A tryptophan flanked by two phenylalanines marks the binding site on this target, a bacterial DUF6922 domain-containing protein. Lysines and an arginine lie around this aromatic patch, and a 73-residue minibinder covers the site with two helices.

Target sequence: MEQSDNMVSNFIEKFSPHLFWDTDRSKLDWTKHRSYIVERVLEYGLFSDWQLLRSRLSVTEIAKLAKQFRQLDTKTLAFISAISNTPKEEFRCYNTKQSNQPHWNF

Starting binder: PPLTKEQEDKAPQAFIAAFAAVKEREKIPVTMSTEDLMFRVWESVADEVMYAKSDEEVERLVEKAYLEIVAAQ

The two are predicted to dock like this:
Amino acid sequence: MEQSDNMVSNFIEKFSPHLFWDTDRSKLDWTKHRSYIVERVLEYGLFSDWQLLRSRLSVTEIAKLAKQFRQLDTKTLAFISAISNTPKEEFRCYNTKQSNQPHWNF
Amino acid sequence: PPLTKEQEDKAPQAFIAAFAAVKEREKIPVTMSTEDLMFRVWESVADEVMYAKSDEEVERLVEKAYLEIVAAQ
């Protein structure tokens, strides 16, 4: 009987467990935590996790979310920037790479 | 050695061009989307492509990974 409550096909539960090791996956919601999930997949995801992400989001939509991330690995940023045809300068993590702190002036 | 800003900026563009060239030349049917195949190939070669000395080297790296991945599908 497949009648349970559609919770059996919870989209979050399909992602690799290692993405959310330190959190309670039962409390994650695709709508509320979309940016967090996208960030974890881009940084730590396997190919199957990328495919799941792509089943709901276009590359353009993924890039739009990724623009707001404070941190992305250099290779990850390069990839998403290139595949989405989005200049690196539009990404927050690229622009905030240089800290506001001056170097030591000894 | 640390990557230069120029290497970081050029590598993804060289990868996209190389990927497109290999895909057009080989014309092998694939079971995944172009973006998914790009992800797998990039995952395989990104470190080497970032340090490649020429577009020809990038193309060789991409071709090898492309063919290996497609053969394993």

Every structure here is a model, and every outcome is a prediction drawn from the modeled interface rather than a measurement.

At the outset, binder helix 2 lays Phe39 against target Phe47, Trp50 and Phe79, while helix 1 runs past target Ala78, Ala82, Lys88 and Tyr94. Each mutant is built on and compared with the baseline, the best design so far. Replacements always refer to the binder.

With Lys5Trp/Arg40Thr, computed binding goes down sharply. In the baseline, Lys5 hydrogen-bonds to target Tyr94 and Arg40 lies against target Phe47. Tryptophan lacks lysine's flexible amine and threonine lacks arginine's reach, but the mutant cannot be placed reliably on the target, so neither explanation can be checked.

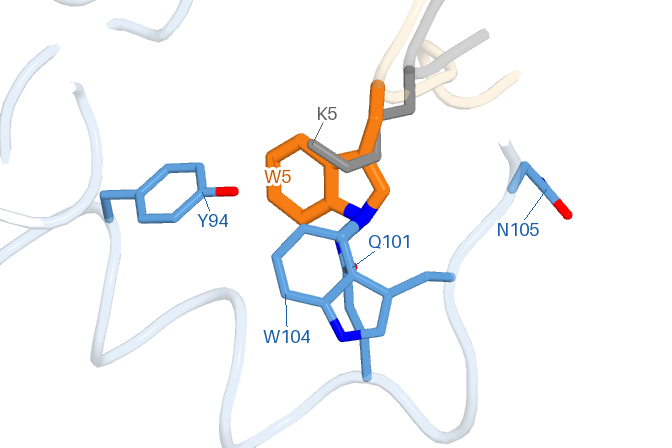
Lys5Trp near target Tyr94, Gln101, Trp104 and Asn105, with the old side chain gray, the new one orange and target residues blue. Only one of the repeated predictions is pictured each time, with dashes for its possible hydrogen bonds; only those that persist from model to model count as bonds in the text.

Glu35Lys/Phe39Gln/Asp47Asn is predicted to be strongly deleterious. It removes the acids that pair with target Arg54 and Lys75 and puts a polar amide where a ring met the aromatic patch. Any of these could contribute, and no dependable complex emerges.

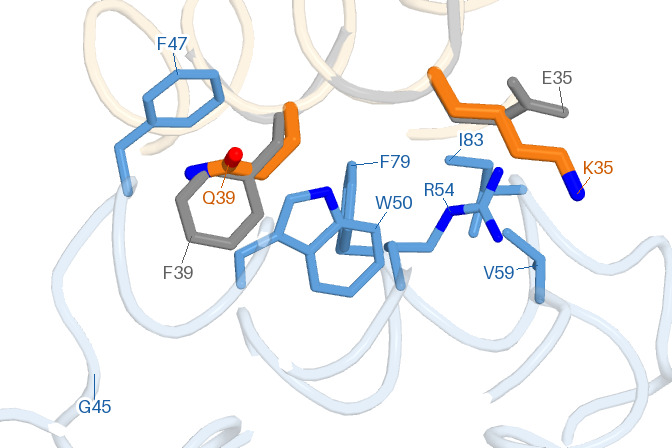
Phe39Gln and Glu35Lys, laid onto the baseline pose, with target Phe47, Trp50, Arg54 and Phe79.

Phe39Tyr is predicted to be neutral, and the baseline stays. Tyrosine touches the same target residues, Phe47, Trp50 and Phe79, suggesting that the ring does the work and the hydroxyl is tolerated.

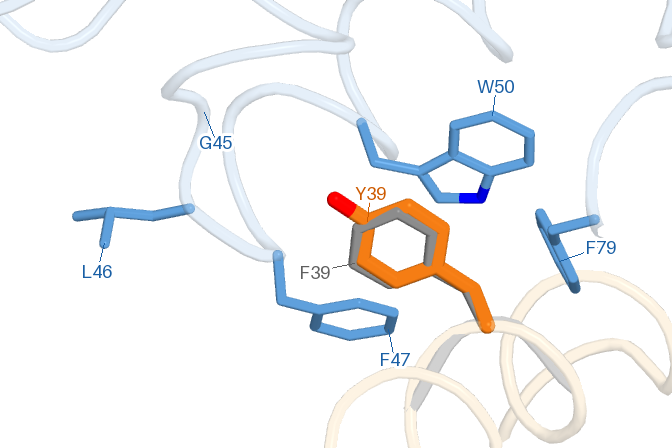
Phe39Tyr among target Gly45, Leu46, Phe47, Trp50 and Phe79.

Glu35Leu sends computed binding steeply down. Glu35, on helix 2, forms a salt bridge with target Arg54 and touches target Val59 and Ile83. Leucine might suit those two hydrophobic neighbors, but it gives up the charge pair, and its placement is too uncertain to show what matters.

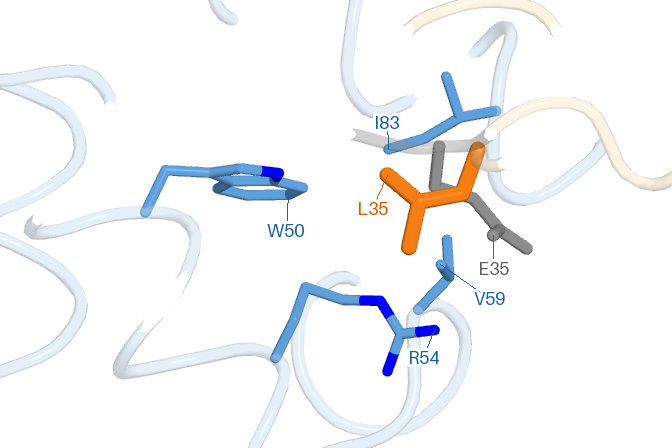
Glu35Leu beside target Trp50, Arg54, Val59 and Ile83.

For Pro12Leu/Glu35Leu, computed binding goes down. Leu35 touches target Arg54, Val59 and Ile83 without a salt bridge, while Leu12 extends proline's contact with target Ala78 to Phe79 and Ala82. Binder Lys5 and Met50 gain contacts with target Tyr94 and Lys75, respectively, and Glu8 loses a backbone hydrogen bond with target Lys88. The drop is smaller than for Glu35Leu alone, so Leu12 may compensate in part.

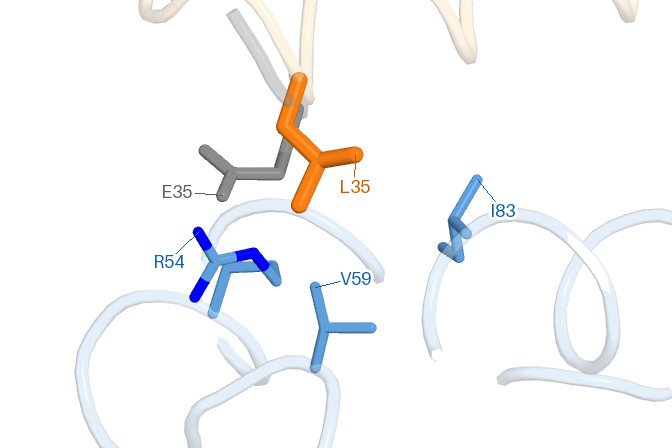
Glu35Leu in the double mutant, with target Arg54, Val59 and Ile83.

Asp36Leu/Met38Trp is predicted to be highly deleterious. Binder Asp36 rests against target Phe47 and accepts a hydrogen bond from Trp50, which leucine's side chain cannot do. Tryptophan may also be too bulky where Met38 meets target Ile83. The model settles on no clear arrangement.

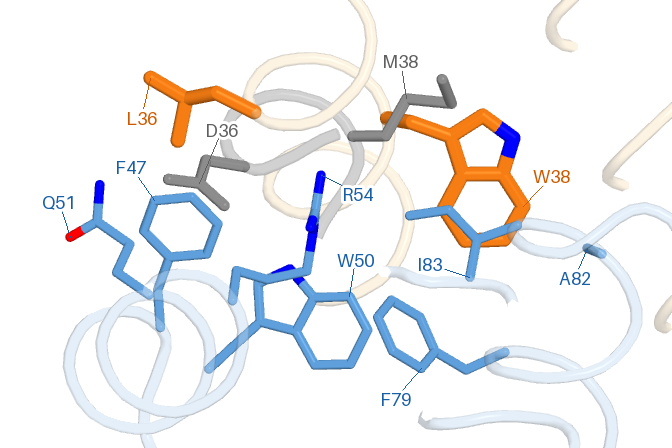
Asp36Leu and Met38Trp with target Phe47, Trp50, Gln51 and Ile83.

Computed binding goes far down for Glu8Leu/Asp36Thr/Phe39Met. Leucine cannot keep Glu8's salt bridge to target Lys97, threonine may not reach target Trp50, and methionine offers the aromatic patch no ring. Without a trustworthy structure, these costs remain inferences.

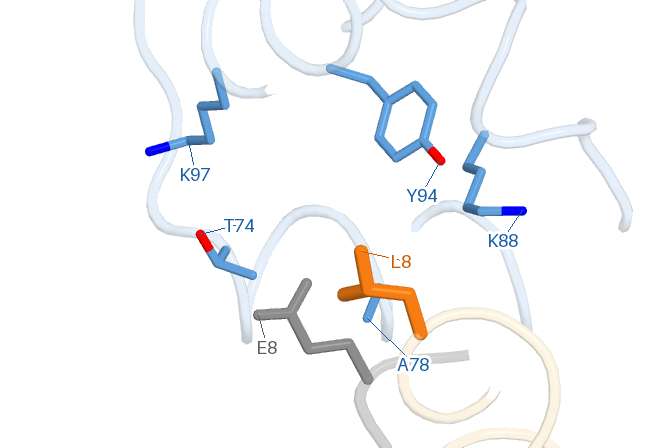
Glu8Leu near target Thr74, Lys88, Tyr94 and Lys97.

Asp47Glu is predicted to be deleterious. Binder Asp47 sits against target Lys75 in a salt bridge, whereas glutamate only grazes that lysine. The charge is unchanged, so the extra methylene probably misplaces the carboxylate.

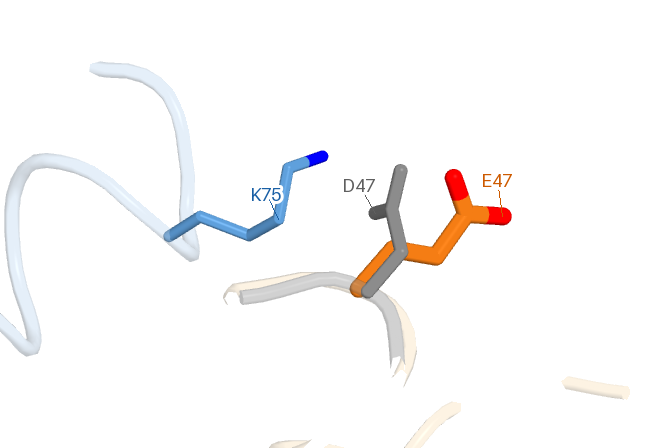
Asp47Glu next to target Lys75.

Glu8Arg/Pro12Leu/Glu35Lys takes computed binding down by a wide margin. Two acids that paired with target Lys97 and Arg54 become positive, so repulsion is a plausible cause. The mutant has no reliable placement, and the part played by Leu12, near target Ala78, is unknown.

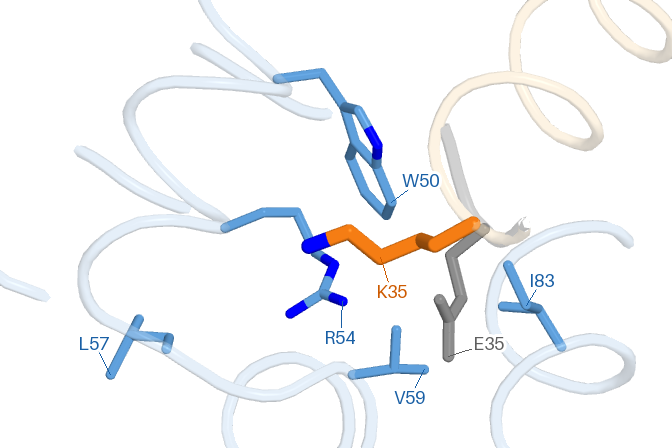
Glu35Lys, laid onto the baseline pose, near target Trp50, Arg54, Val59 and Ile83.

Phe39Leu/Asp47Tyr is predicted to be severely deleterious. Leucine stays hydrophobic but lacks the flat face that phenylalanine presents to the target's rings, and tyrosine cannot form the salt bridge to target Lys75. The complex is too uncertain to separate the two effects.

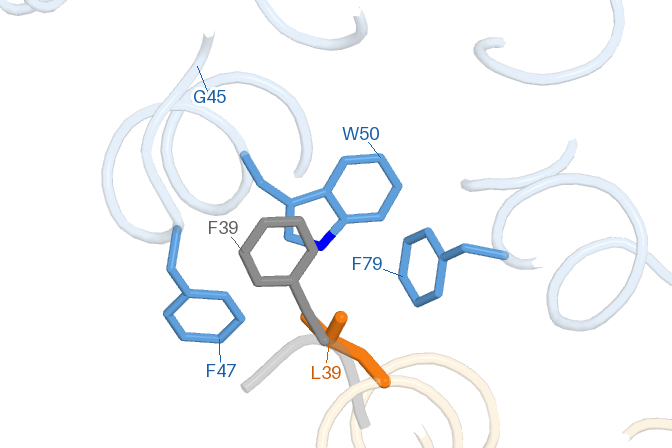
Phe39Leu facing target Phe47, Trp50 and Phe79.

Under Glu35Arg, computed binding goes down heavily, and no convincing complex forms in the model. The salt-bridge partner of target Arg54 becomes another arginine, so like charges and added bulk are likely liabilities.

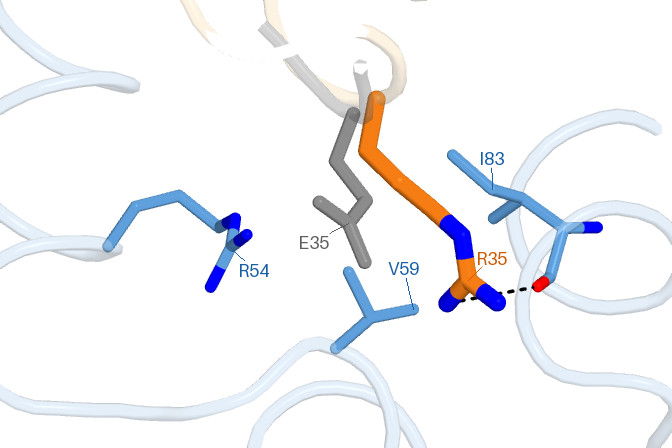
Glu35Arg beside target Arg54, Val59 and Ile83.

Glu35Pro is predicted to be beneficial and becomes the baseline. Proline touches target Arg54 and Val59 while giving up both the salt bridge and the Ile83 contact. At target Lys88, binder Asp9 gains a contact and Glu8 loses its backbone hydrogen bond. These contacts do not explain the gain. Proline often suits the first turn of a helix, and it may steady the start of helix 2 as leucine and arginine cannot. The salt bridge is evidently dispensable, so its loss cannot fully account for the earlier drops.

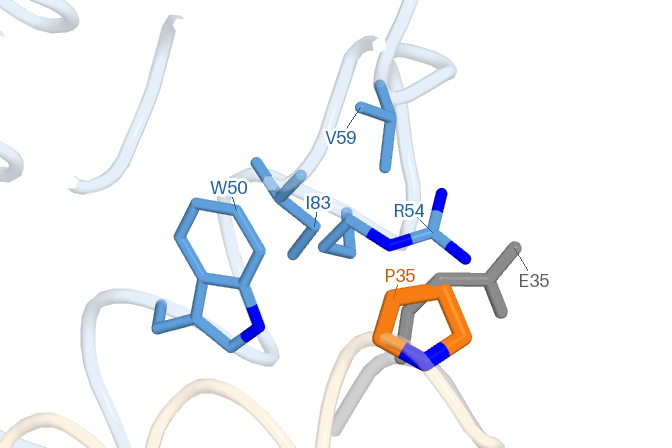
Glu35Pro with target Trp50, Arg54, Val59 and Ile83.

Asp36Glu is predicted to be strongly deleterious. The charge is conserved, but a longer side chain may be unable to hold aspartate's hydrogen bond to target Trp50 while fitting against Phe47. That is an inference, since the mutant's position on the target is unresolved.

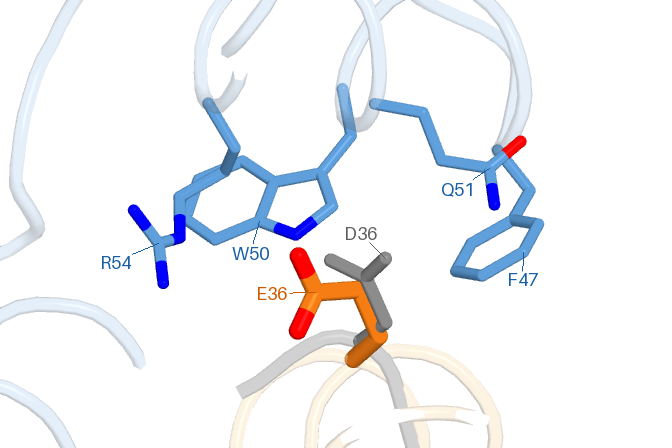
Asp36Glu near target Phe47, Trp50, Gln51 and Arg54.

With Pro35Lys/Arg40Tyr, computed binding goes down a long way, leaving no credible complex. Lysine replaces the compact proline with a positive charge beside target Arg54, and tyrosine puts a rigid ring where arginine's flexible chain lay against target Phe47. Either could be responsible.

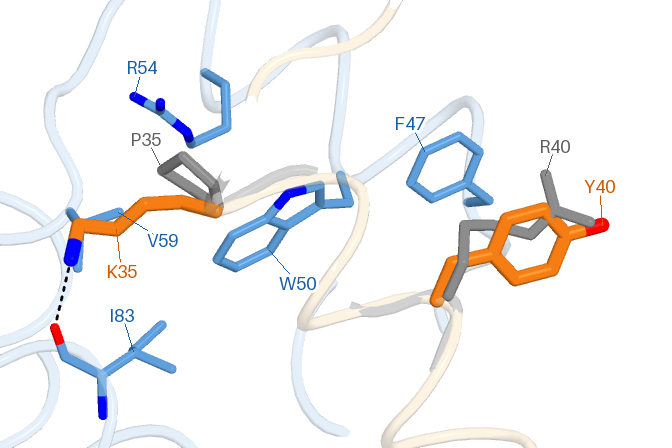
Pro35Lys and Arg40Tyr with target Phe47, Trp50, Arg54 and Val59.

Ile16Arg/Phe39Tyr/Ser44Ala sends computed binding sharply up and is carried forward. On helix 1, Ile16 touched only target Ala82. Arginine keeps that contact and hydrogen-bonds to target Asn85 and the backbone of Ala82 and Ile83. Tyr39 retains the aromatic contacts, loses one with target Leu46 and hydrogen-bonds to the backbone of target Gly45. Position 44 has no steady target contact before or after. Binder Pro12 also gains target Ser81, while Trp42 loses a hydrogen bond to the backbone of target Lys75 and Ala46 loses touch with that lysine. Phe39Tyr was neutral on an earlier baseline, which makes Arg16 an attractive explanation, but no mutant isolates it.

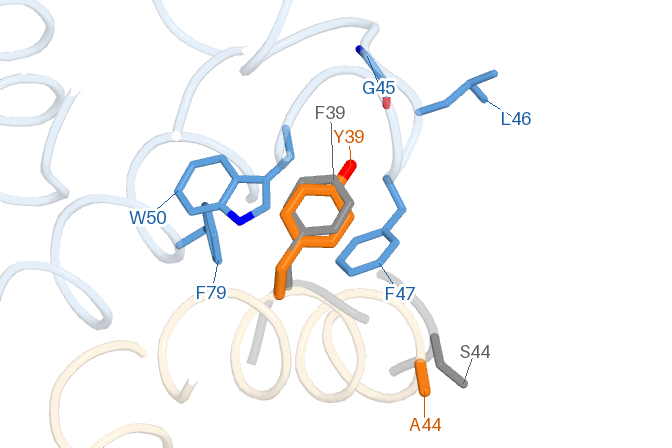
Phe39Tyr and Ser44Ala with target Gly45, Leu46, Phe47, Trp50 and Phe79.

Met38Ile/Met50Phe is predicted to be beneficial and becomes the new baseline. Ile38 keeps methionine's contact with target Ile83. Met50 only brushed target Thr74, Lys75 and Ala78, whereas Phe50 sits against all three, and binder Asp9 gains a backbone hydrogen bond with target Lys88. The broad ring probably covers this surface better, though the two replacements share the result.

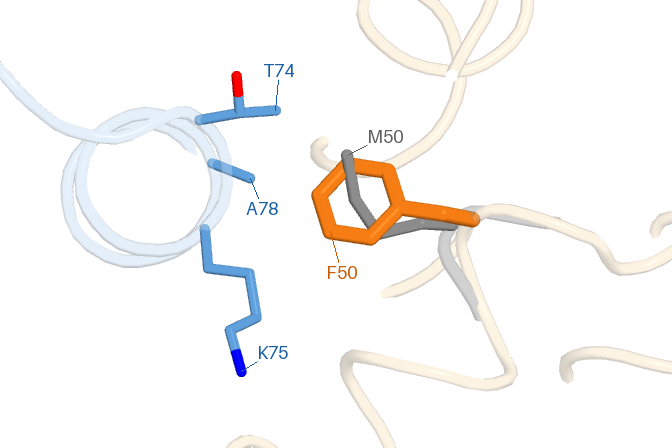
Met50Phe with target Thr74, Lys75 and Ala78.

Arg16Leu/Tyr39Glu drives computed binding far down, and the mutant cannot be positioned with confidence. Leucine cannot make arginine's hydrogen bonds to target Ala82 and Asn85, and glutamate brings a charge into the aromatic patch in place of a ring. Both are plausible costs.

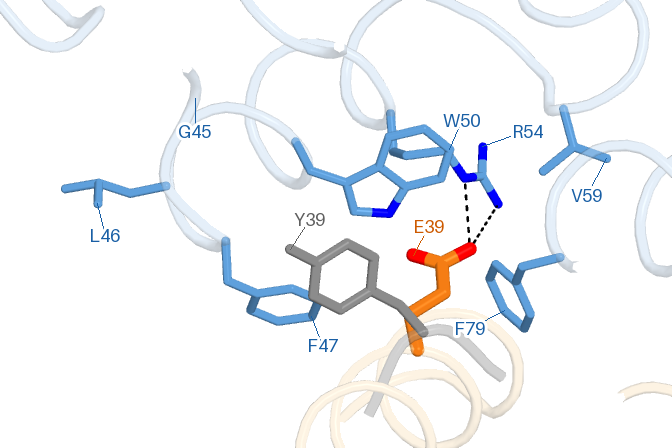
Tyr39Glu near target Gly45, Phe47, Trp50 and Phe79.

The best design overall is therefore Ile16Arg/Glu35Pro/Met38Ile/Phe39Tyr/Ser44Ala/Met50Phe. Its interface is modeled with confidence, and its computed binding is far above that of the starting binder.

Final binder: PPLTKEQEDKAPQAFRAAFAAVKEREKIPVTMSTPDLIYRVWEAVADEVFYAKSDEEVERLVEKAYLEIVAAQ

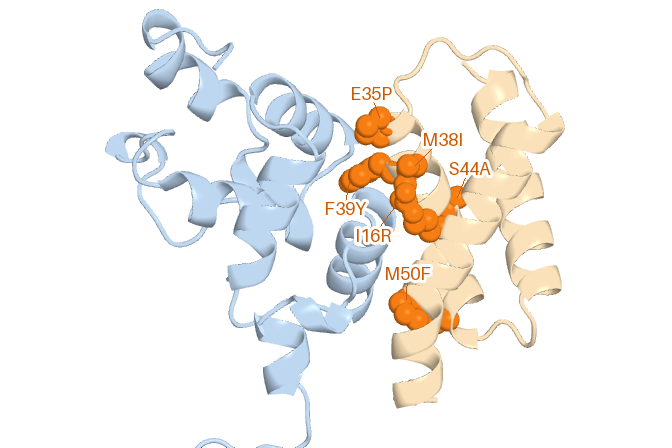
The final complex, with the target pale blue, the binder pale orange and side chains that differ from the start shown as orange spheres.

The predictions favor an aromatic ring, tyrosine or phenylalanine, at binder position 39, facing target Phe47, Trp50 and Phe79. They favor short acids at 36 and 47, where aspartates meet target Trp50 and Lys75 and even glutamate is deleterious. Beside target Arg54, position 35 does best with proline, followed by glutamate.

On evidence from combined replacements, they also favor arginine at 16 for hydrogen bonds around target Ala82 and Asn85, isoleucine at 38 against target Ile83, and phenylalanine at 50 over target Thr74, Lys75 and Ala78. Binder Lys5, Glu8 and Arg40 are reasonable to keep, although none is changed alone. The things to avoid are leucine or a positive charge at 35, lengthening either aspartate and, less certainly, removing the ring at 39.